User: The target is a bacterial DUF4440 domain-containing protein.

Target sequence: MSESFSLPTEPEGVVASLVERFNSGEVSAMMALYEPDAVMIAKDGRTVTDHAEIAALLERDLKYGLPLEAKARHVFVAGDIAQIVLDWSIDGTGPDGEHVHLGGSASDVARRGADGLWRYVIDNALGTAVRQPA

Starting nanobody, numbered sequentially like the target: QVQLQESGGGLVQAGGSLRLSCAASERTEGFLLFGWYRQAPGKEREFVATILLDGDTYYADSVKGRFTISRDNAKNTVYLQMNSLKPEDTAVYYCAADKFFWLSEPDYWGQGTQVTVSS

Folding the sequences together gives this model.
């Protein structure tokens, strides 16, 4: 049951890869899209650097069982770096019967590796909605 | 309001063991994950361990093989069994929990319990 997903060869393919991997439900598929030093940005602006913690947070989200919809709004490329602005949503009824309507605009960074493949460096799912605690 | 209460901290010799407890004010089945974090003086809070609703666990590399997170839903309590303790494990340990998913840090935090490991 191990799924194998090719890494994107173009920066414009990163969001489609994210969606495909998320909707597979496999944490390992998501983690494979990340560079070894990649980070996730929490809603209060803290940088999550521990990959076991990132995997745990992603598994929490994957196990909730609702599909991700996402579309790149902008992909800005400078050399080997891409800034990706995407709009995402999750809608449906969760396992506890609660109706979920979530969405946002991410401000992510991806990088082309020496192998020519693009991986996440910064996963900032909340984008400009990220705020420091009051 | 959700409240988390840690207990079980204290002073222990290097090589010793402690078990931390985190009692939740609501049923533990209502949370998507519980976690343990720690903060030493002058350092940033760091991840220690997480347990998800279905029992899957994750550990920071620095504690893997020595610490075990577990949950007892009948008691609304999450535990951190800490074995082979080192002076580097000295910190305030926080229990954390999250009812809300989507790529965010836990929303609920306890007050912390001090663990001091002497050489």
């Amino acid at each position: 049951m191990s799924e194998s997903f090719s890494l994107p060869t173009e920066p414009e393919g990163v969001v489609a890869s994210l969606v495909e991997r998320f909707n597979s439900g496999e944490v390992s598929a998501m983690m494979a899209l990340y560079e070894p030093d990649a980070v996730m940005i929490a809603k209060d602006g803290r940088t999550v650097t521990d990959h076991a913690e990132i995997a745990a947070l992603l598994e929490r989200d994957l196990k909730y069982g609702l599909p991700l919809e996402a579309k790149a709004r902008h992909v800005f490329v400078a050399g080997d770096i891409a800034q990706i602005v995407l709009d995402w949503s999750i809608d449906g009824t969760g396992p506890d019967g609660e109706h979920v309507h979530l969405g946002g605009s991410a401000s992510d960074v991806a990088r082309r590796g020496a192998d020519g493949l693009w991986r996440y460096v910064i996963d900032n799912a909340l984008g400009t909605a990220v705020r420091q605690p009051a | 309001q959700v409240q988390l209460q840690e207990s079980g901290g204290g002073l222990v010799q290097a090589g010793g063991s402690l078990r931390l407890s985190c009692a939740a004010s609501e049923r533990t089945e209502g949370f998507l994950l519980f976690g343990w974090y720690r903060q030493a003086p002058g350092k940033e809070r760091e991840f220690v361990a997480t347990i998800l609703l279905d029992g899957d666990t994750y550990y920071a590399d620095s504690v893997k093989g020595r610490f075990t997170i577990s949950r007892d839903n009948a008691k609304n309590t999450v535990y951190l069994q800490m074995n082979s303790l080192k002076p580097e494990d000295t910190a305030v340990y926080y229990c954390a929990a999250d009812k809300f998913f989507w790529l965010s840090e836990p929303d609920y935090w306890g007050q912390g319990t001090q663990v001091t490991v002497s050489s």

All structures and binding effects here come from computation rather than measurement.

The first candidate changes the binder's L to I at position 33, L to H at position 52 and E to D at position 105. What happens?

Reply: The result is a large predicted loss. In the starting binder, L33 grazes target L57 and R60, L52 rests on target E59 and R60, and E105 lies against target K43, near the like-charged D44. The candidate cannot be placed reliably on the target, so its contacts offer no explanation. The starting design stays.

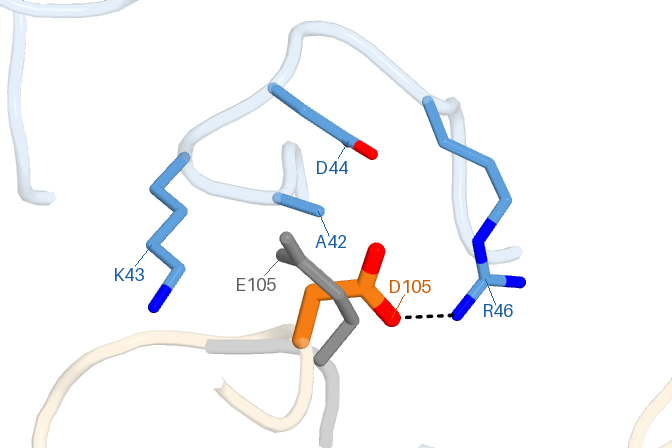
E to D at position 105, with the old side chain gray, the new one orange, and target A42, K43, D44 and R46 blue. The close-ups each come from a single predicted structure, whose polar contacts are dashed; the text goes by what most predictions agree on, which may be fewer bonds.

User: What about L to I at position 33, W to F at position 102 and S to G at position 104?

Reply: Predicted affinity is far lower, and the changes are dropped. Binder W102, in CDR3, sits among target F22, W88 and I90, with its backbone hydrogen-bonded to target D61. Binder S104 touches target K43 and makes a backbone hydrogen bond to R60. Again no dependable complex emerges, and no single change can be blamed.

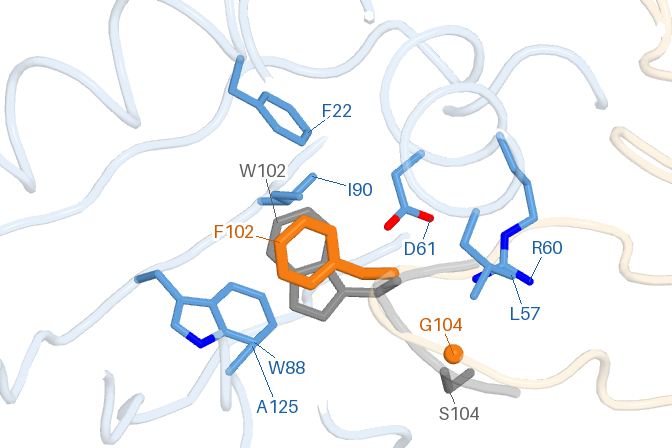
W to F at position 102 and S to G at position 104, with target F22, R60, D61, W88 and I90.

User: And D to K at position 56, L to V at position 103 and P to Y at position 106?

Reply: These bring a predicted gain, making this the best design so far. Binder D56 paired with target K63 but sat beside the negative E59, whereas K56 forms a salt bridge with that glutamate. Binder V103 gives up the leucine's contacts with target M40, L58 and D61, and position 106 has no lasting contact either way. Binder D54 and E105 also lose their close approaches to target acids. Reduced repulsion may help, though the changes are not separated.

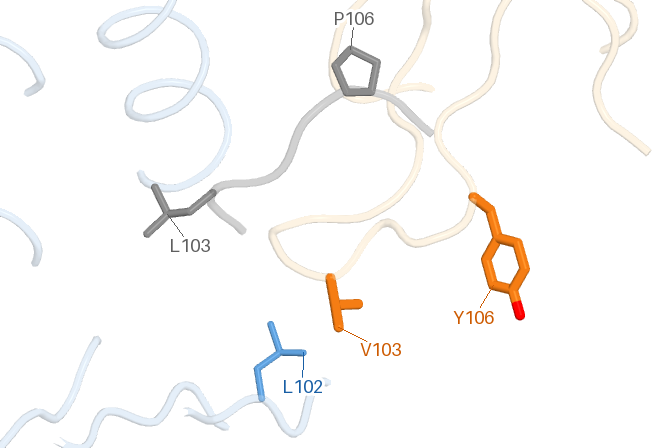
L to V at position 103 and P to Y at position 106, with target L102 and the old binder laid onto the new pose.

User: How does the binder fare with L to H at position 32, Y to K at position 58 and F to M at position 100?

Reply: They are predicted to impair binding severely and are not kept. Binder L32 lay against target R60 and Y64, while F100 had no stable contact. Binder Y58 covered target A52, A55 and A56 and hydrogen-bonded to E59. Lysine may cover that flat alanine patch poorly, but without a trustworthy new pose this is conjecture.

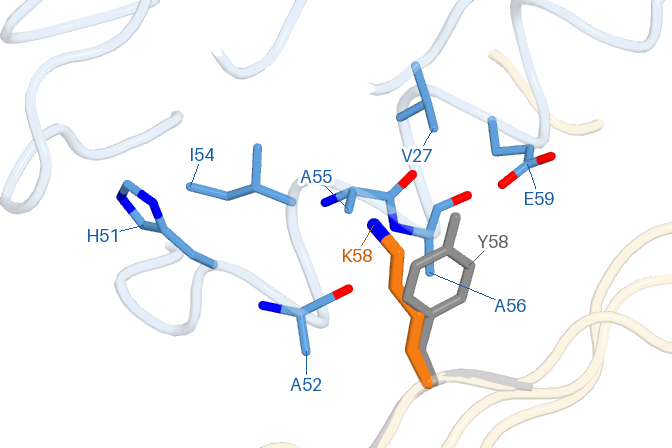
Y to K at position 58, laid onto the earlier design's pose, with target A52, A55, A56 and E59.

User: What follows from T to F at position 50 and W to N at position 102?

Reply: A predicted loss, so the best design so far stands. Binder F50 reaches target E53 and L57 as well as A56, which the threonine already touched. Binder N102 makes a backbone hydrogen bond to target R60 but loses the tryptophan's packing against target F22, D61, W88, I90 and L102. A small polar side chain probably suits this largely hydrophobic pocket badly, although F50 may contribute too.

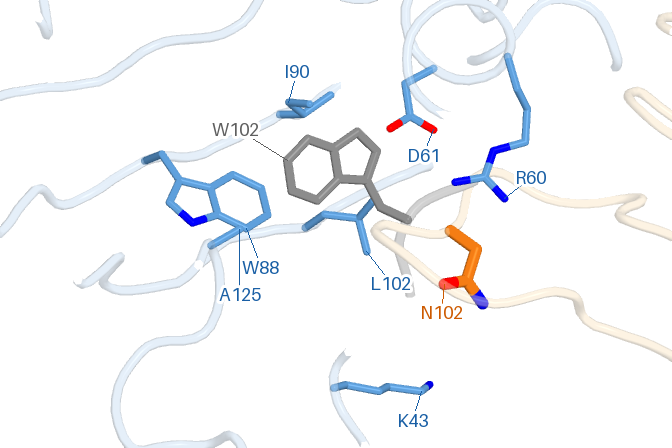
W to N at position 102, with target R60, D61, W88, I90 and L102.

User: Suppose the changes are D to Y at position 54 and W to F at position 102?

Reply: Predicted affinity is lower, and the candidate is set aside. Binder D54 had a salt bridge with target K63, while Y54 finds no consistent partner. Binder F102 still meets target F22, W88 and I90, losing target L102 but adding a backbone hydrogen bond to D61. The missing salt bridge is a plausible cause, though this pair cannot establish it.

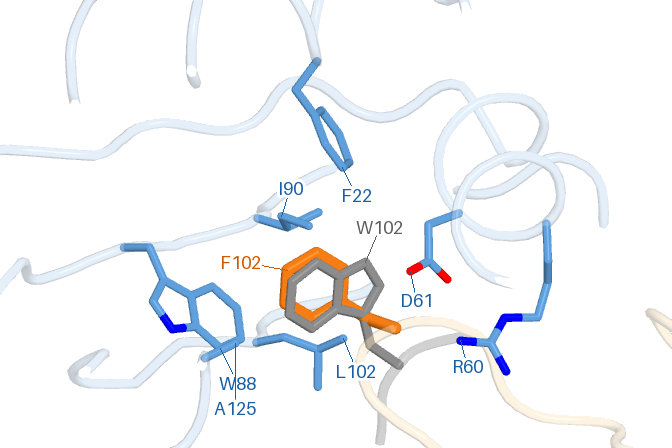
W to F at position 102, with target F22, D61, W88, I90 and L102.

User: What does F to R at position 100 do alone?

Reply: It is predicted to improve binding and joins the best design so far. Binder F100 had no persistent contact, and R100 only brushes target R60. Binder E105 also moves near the like-charged target D44, so the contacts do not explain the gain. Arginine may simply suit a solvent-facing position better.

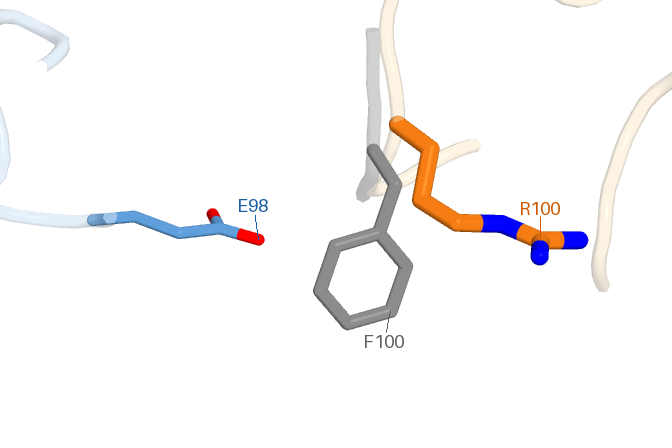
F to R at position 100, with target E98.

User: What about F to P at position 101 with W to F at position 102?

Reply: Predicted affinity is higher, and both changes are carried forward. Binder P101 retains target D61, Y64 and L102 while releasing R60, I90 and V100. Binder F102 loses target L102 but keeps the other pocket contacts and the backbone bond to D61. Nearby, binder S104 now meets target M40, and binder E105 touches target D44. Proline restricts the backbone and might hold the loop in a favorable shape, but its effect is not isolated.

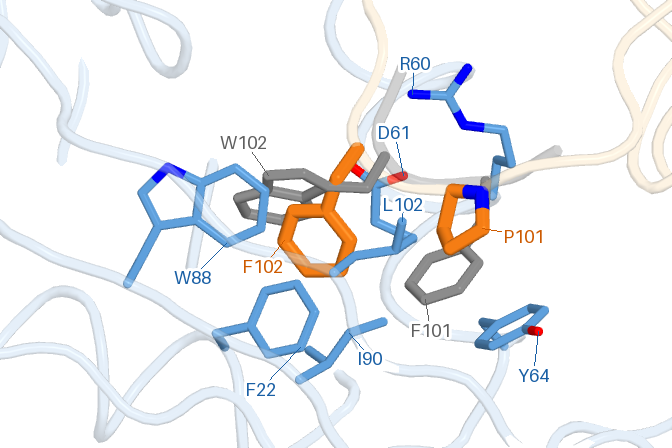
F to P at position 101 and W to F at position 102, with target F22, D61, Y64, W88, I90 and L102.

User: How about L to N at position 33, R to Q at position 100 and S to I at position 104?

Reply: Predicted affinity is about the same, so nothing is adopted. Binder N33 touches target R60 more lightly than leucine did, and Q100 removes a positive charge near target K43. Binder I104 keeps the serine's contacts with target M40 and A42, adding L57 and a hydrogen bond between its backbone and that of K43. These effects may cancel, or each may be small.

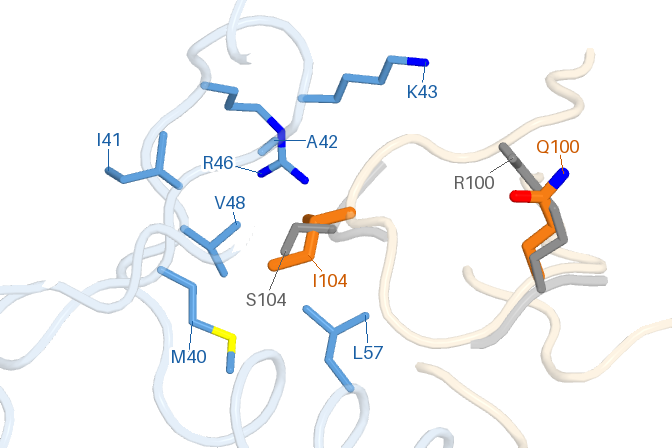
S to I at position 104 and R to Q at position 100, with target M40, A42, K43 and L57.

User: And L to T at position 32 with L to I at position 33?

Reply: There is no clear predicted gain or loss, and the best design so far remains. Binder T32 stays against target R60 and Y64 and adds a hydrogen bond to R60, as does the backbone of binder R100. Binder I33 rests on target R60 as leucine did, while binder Y58 loses its packing against target E59. Both CDR1 positions appear to tolerate these side chains.

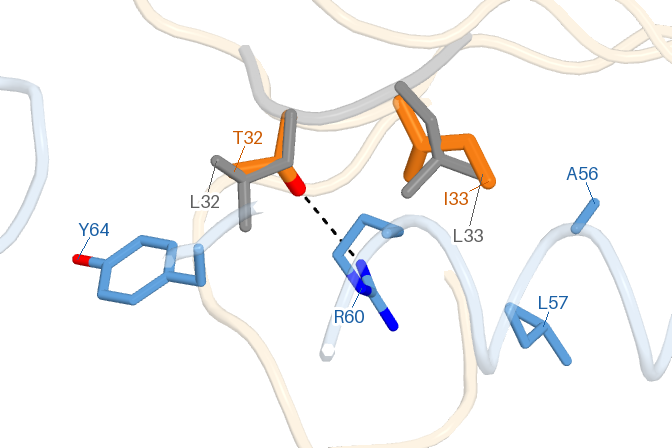
L to T at position 32 and L to I at position 33, with target A56, L57, R60 and Y64.

User: What happens with K to D at position 56, S to G at position 104 and E to G at position 105?

Reply: Predicted binding holds level, and the changes are not retained. Binder position 56 trades its salt bridge with target E59 for one with K63. The glycines shed contacts with target M40, A42 and the like-charged D44, but make backbone hydrogen bonds to K43 and R60. Binder D98 and D107 also pair with target K43. Lysine at position 56 thus looks dispensable here, perhaps because other charge pairs compensate.

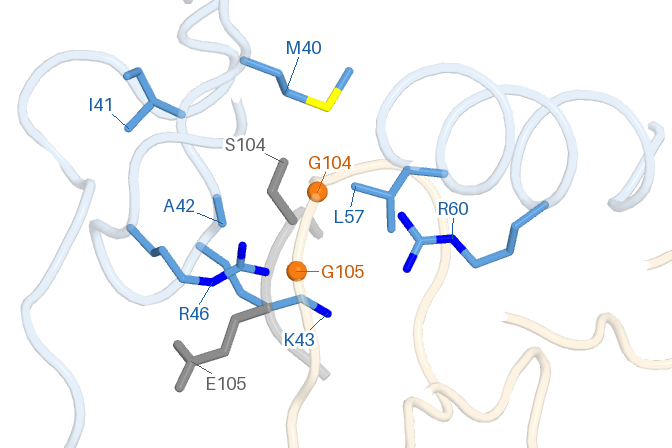
S to G at position 104 and E to G at position 105, with target M40, A42, K43 and R60.

User: What does L to T at position 32 do by itself?

Reply: It leaves predicted affinity essentially unchanged, so binder L32 stays. Threonine preserves the contacts with target R60 and Y64 and again hydrogen-bonds to R60. Such a bond may yield little because both partners could otherwise bond to water.

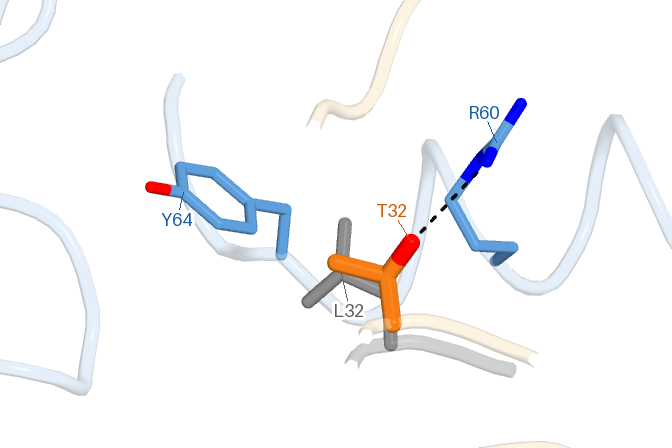
L to T at position 32, with target R60 and Y64.

User: And T to I at position 28 together with L to T at position 32?

Reply: The pair is predicted to be neutral and is not taken up. Neither side chain at binder position 28 engages the target steadily, and T32 repeats its hydrogen bond to target R60. Target L102 exchanges contact with binder P101 for contact with binder F102, with no evident net effect.

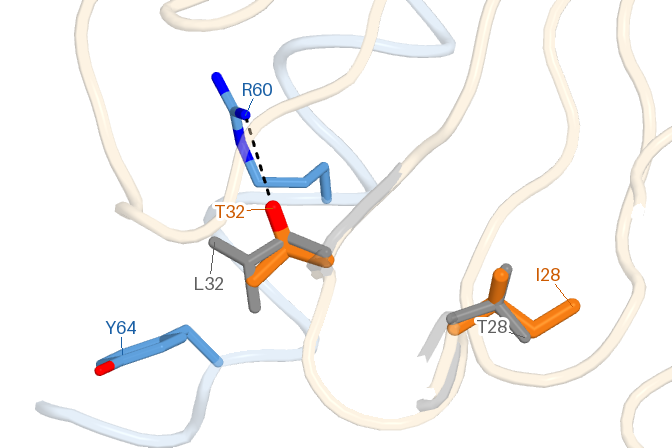
T to I at position 28 and L to T at position 32, with target R60 and Y64.

User: What comes of L to F at position 33, D to E at position 54 and F to A at position 102?

Reply: A large predicted loss, and the candidate is discarded. Binder A102 makes backbone hydrogen bonds to target R60 and D61 but no longer reaches F22, W88 or I90. Binder E54 loses the salt bridge to target K63 and approaches the negative E59. Binder F33 spreads from target R60 onto A56 and E59. An underfilled pocket and poorer charge pairing could both contribute.

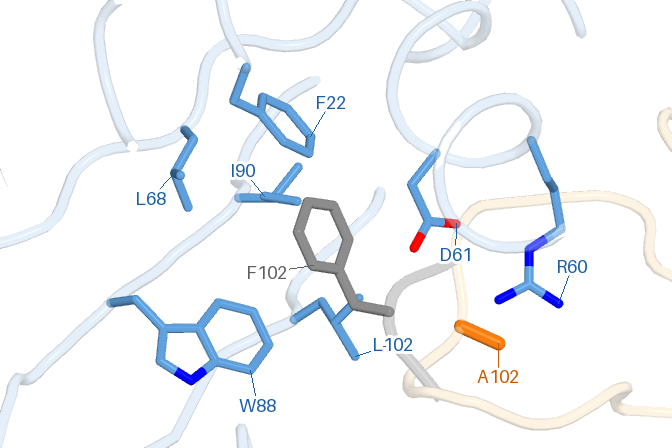
F to A at position 102, with target F22, R60, D61, W88 and I90.

User: How do K to I at position 56 and P to Y at position 101 fare?

Reply: Predicted affinity is much lower, so neither is kept. Binder I56 still touches target E59 but cannot form the salt bridge. Binder Y101 keeps target Y64 and L102 while exchanging D61 for R60, and binder F102 loses touch with target F22. Tyrosine may disturb how its neighbor sits in the pocket. Size alone is a doubtful explanation, since phenylalanine was accommodated at position 101 earlier, and the lost charge may also matter.

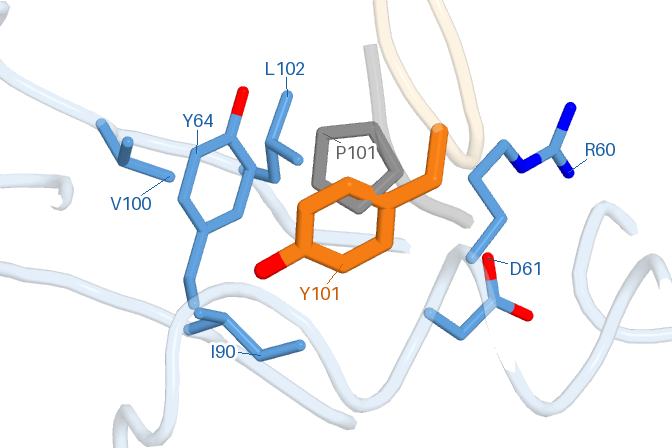
P to Y at position 101, with target R60, D61, Y64 and L102.

User: What about L to F at position 33, D to T at position 54 and F to P at position 102?

Reply: These are predicted to impair binding greatly, leaving the best design so far in place. Binder P102 touches target D61, W88 and I90 but misses F22. The backbone bond to target D61 also disappears, consistent with proline having no amide hydrogen. Binder T54 loses the pairing with target K63, while F33 adds contacts with target A56 and L57. The share of each change is unresolved.

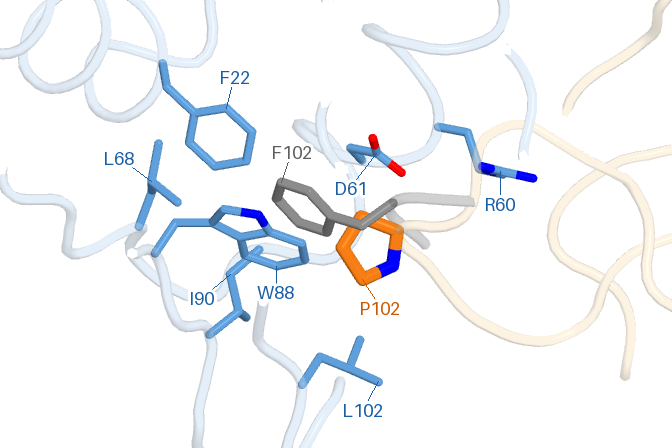
F to P at position 102, with target F22, D61, W88 and I90.

User: Which design is best overall, and what does this target want from a binder?

Reply: The best design is: QVQLQESGGGLVQAGGSLRLSCAASERTEGFLLFGWYRQAPGKEREFVATILLDGKTYYADSVKGRFTISRDNAKNTVYLQMNSLKPEDTAVYYCAADKRPFVSEYDYWGQGTQVTVSS

Its predicted affinity is far higher than the starting design's. It carries D to K at position 56, F to R at position 100, F to P at position 101, W to F at position 102, L to V at position 103 and P to Y at position 106.

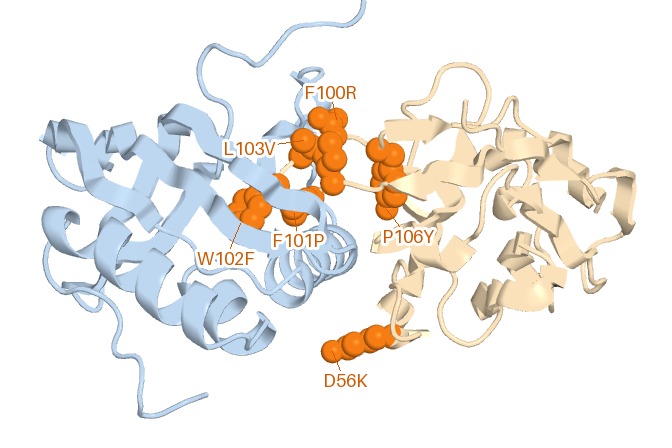
The final complex, with the target pale blue, the binder pale orange and the side chains that differ from the start as orange spheres.

The predictions favor an aromatic side chain at binder position 102, seated among target F22, W88 and I90, with a backbone able to bond to target D61. Phenylalanine preceded by proline does best. Arginine is favored over phenylalanine at position 100, although its contacts do not show why.

Along the target helix, the favored design lays binder Y58 across the alanine patch and matches charges, pairing binder D54, K56 and D98 with target K63, E59 and R60, respectively. Framework residues Y37 and F47 meet target E53, but they and D98 are never varied. Binder positions 28, 32, 104 and 105 accept the alternatives in the neutral candidates, where extra hydrogen bonds bring no net predicted gain.

The predictions argue against asparagine, alanine or proline at binder position 102, against replacing D54 or Y58, and against combining I56 with Y101, though each of these warnings rests on candidates with more than one change.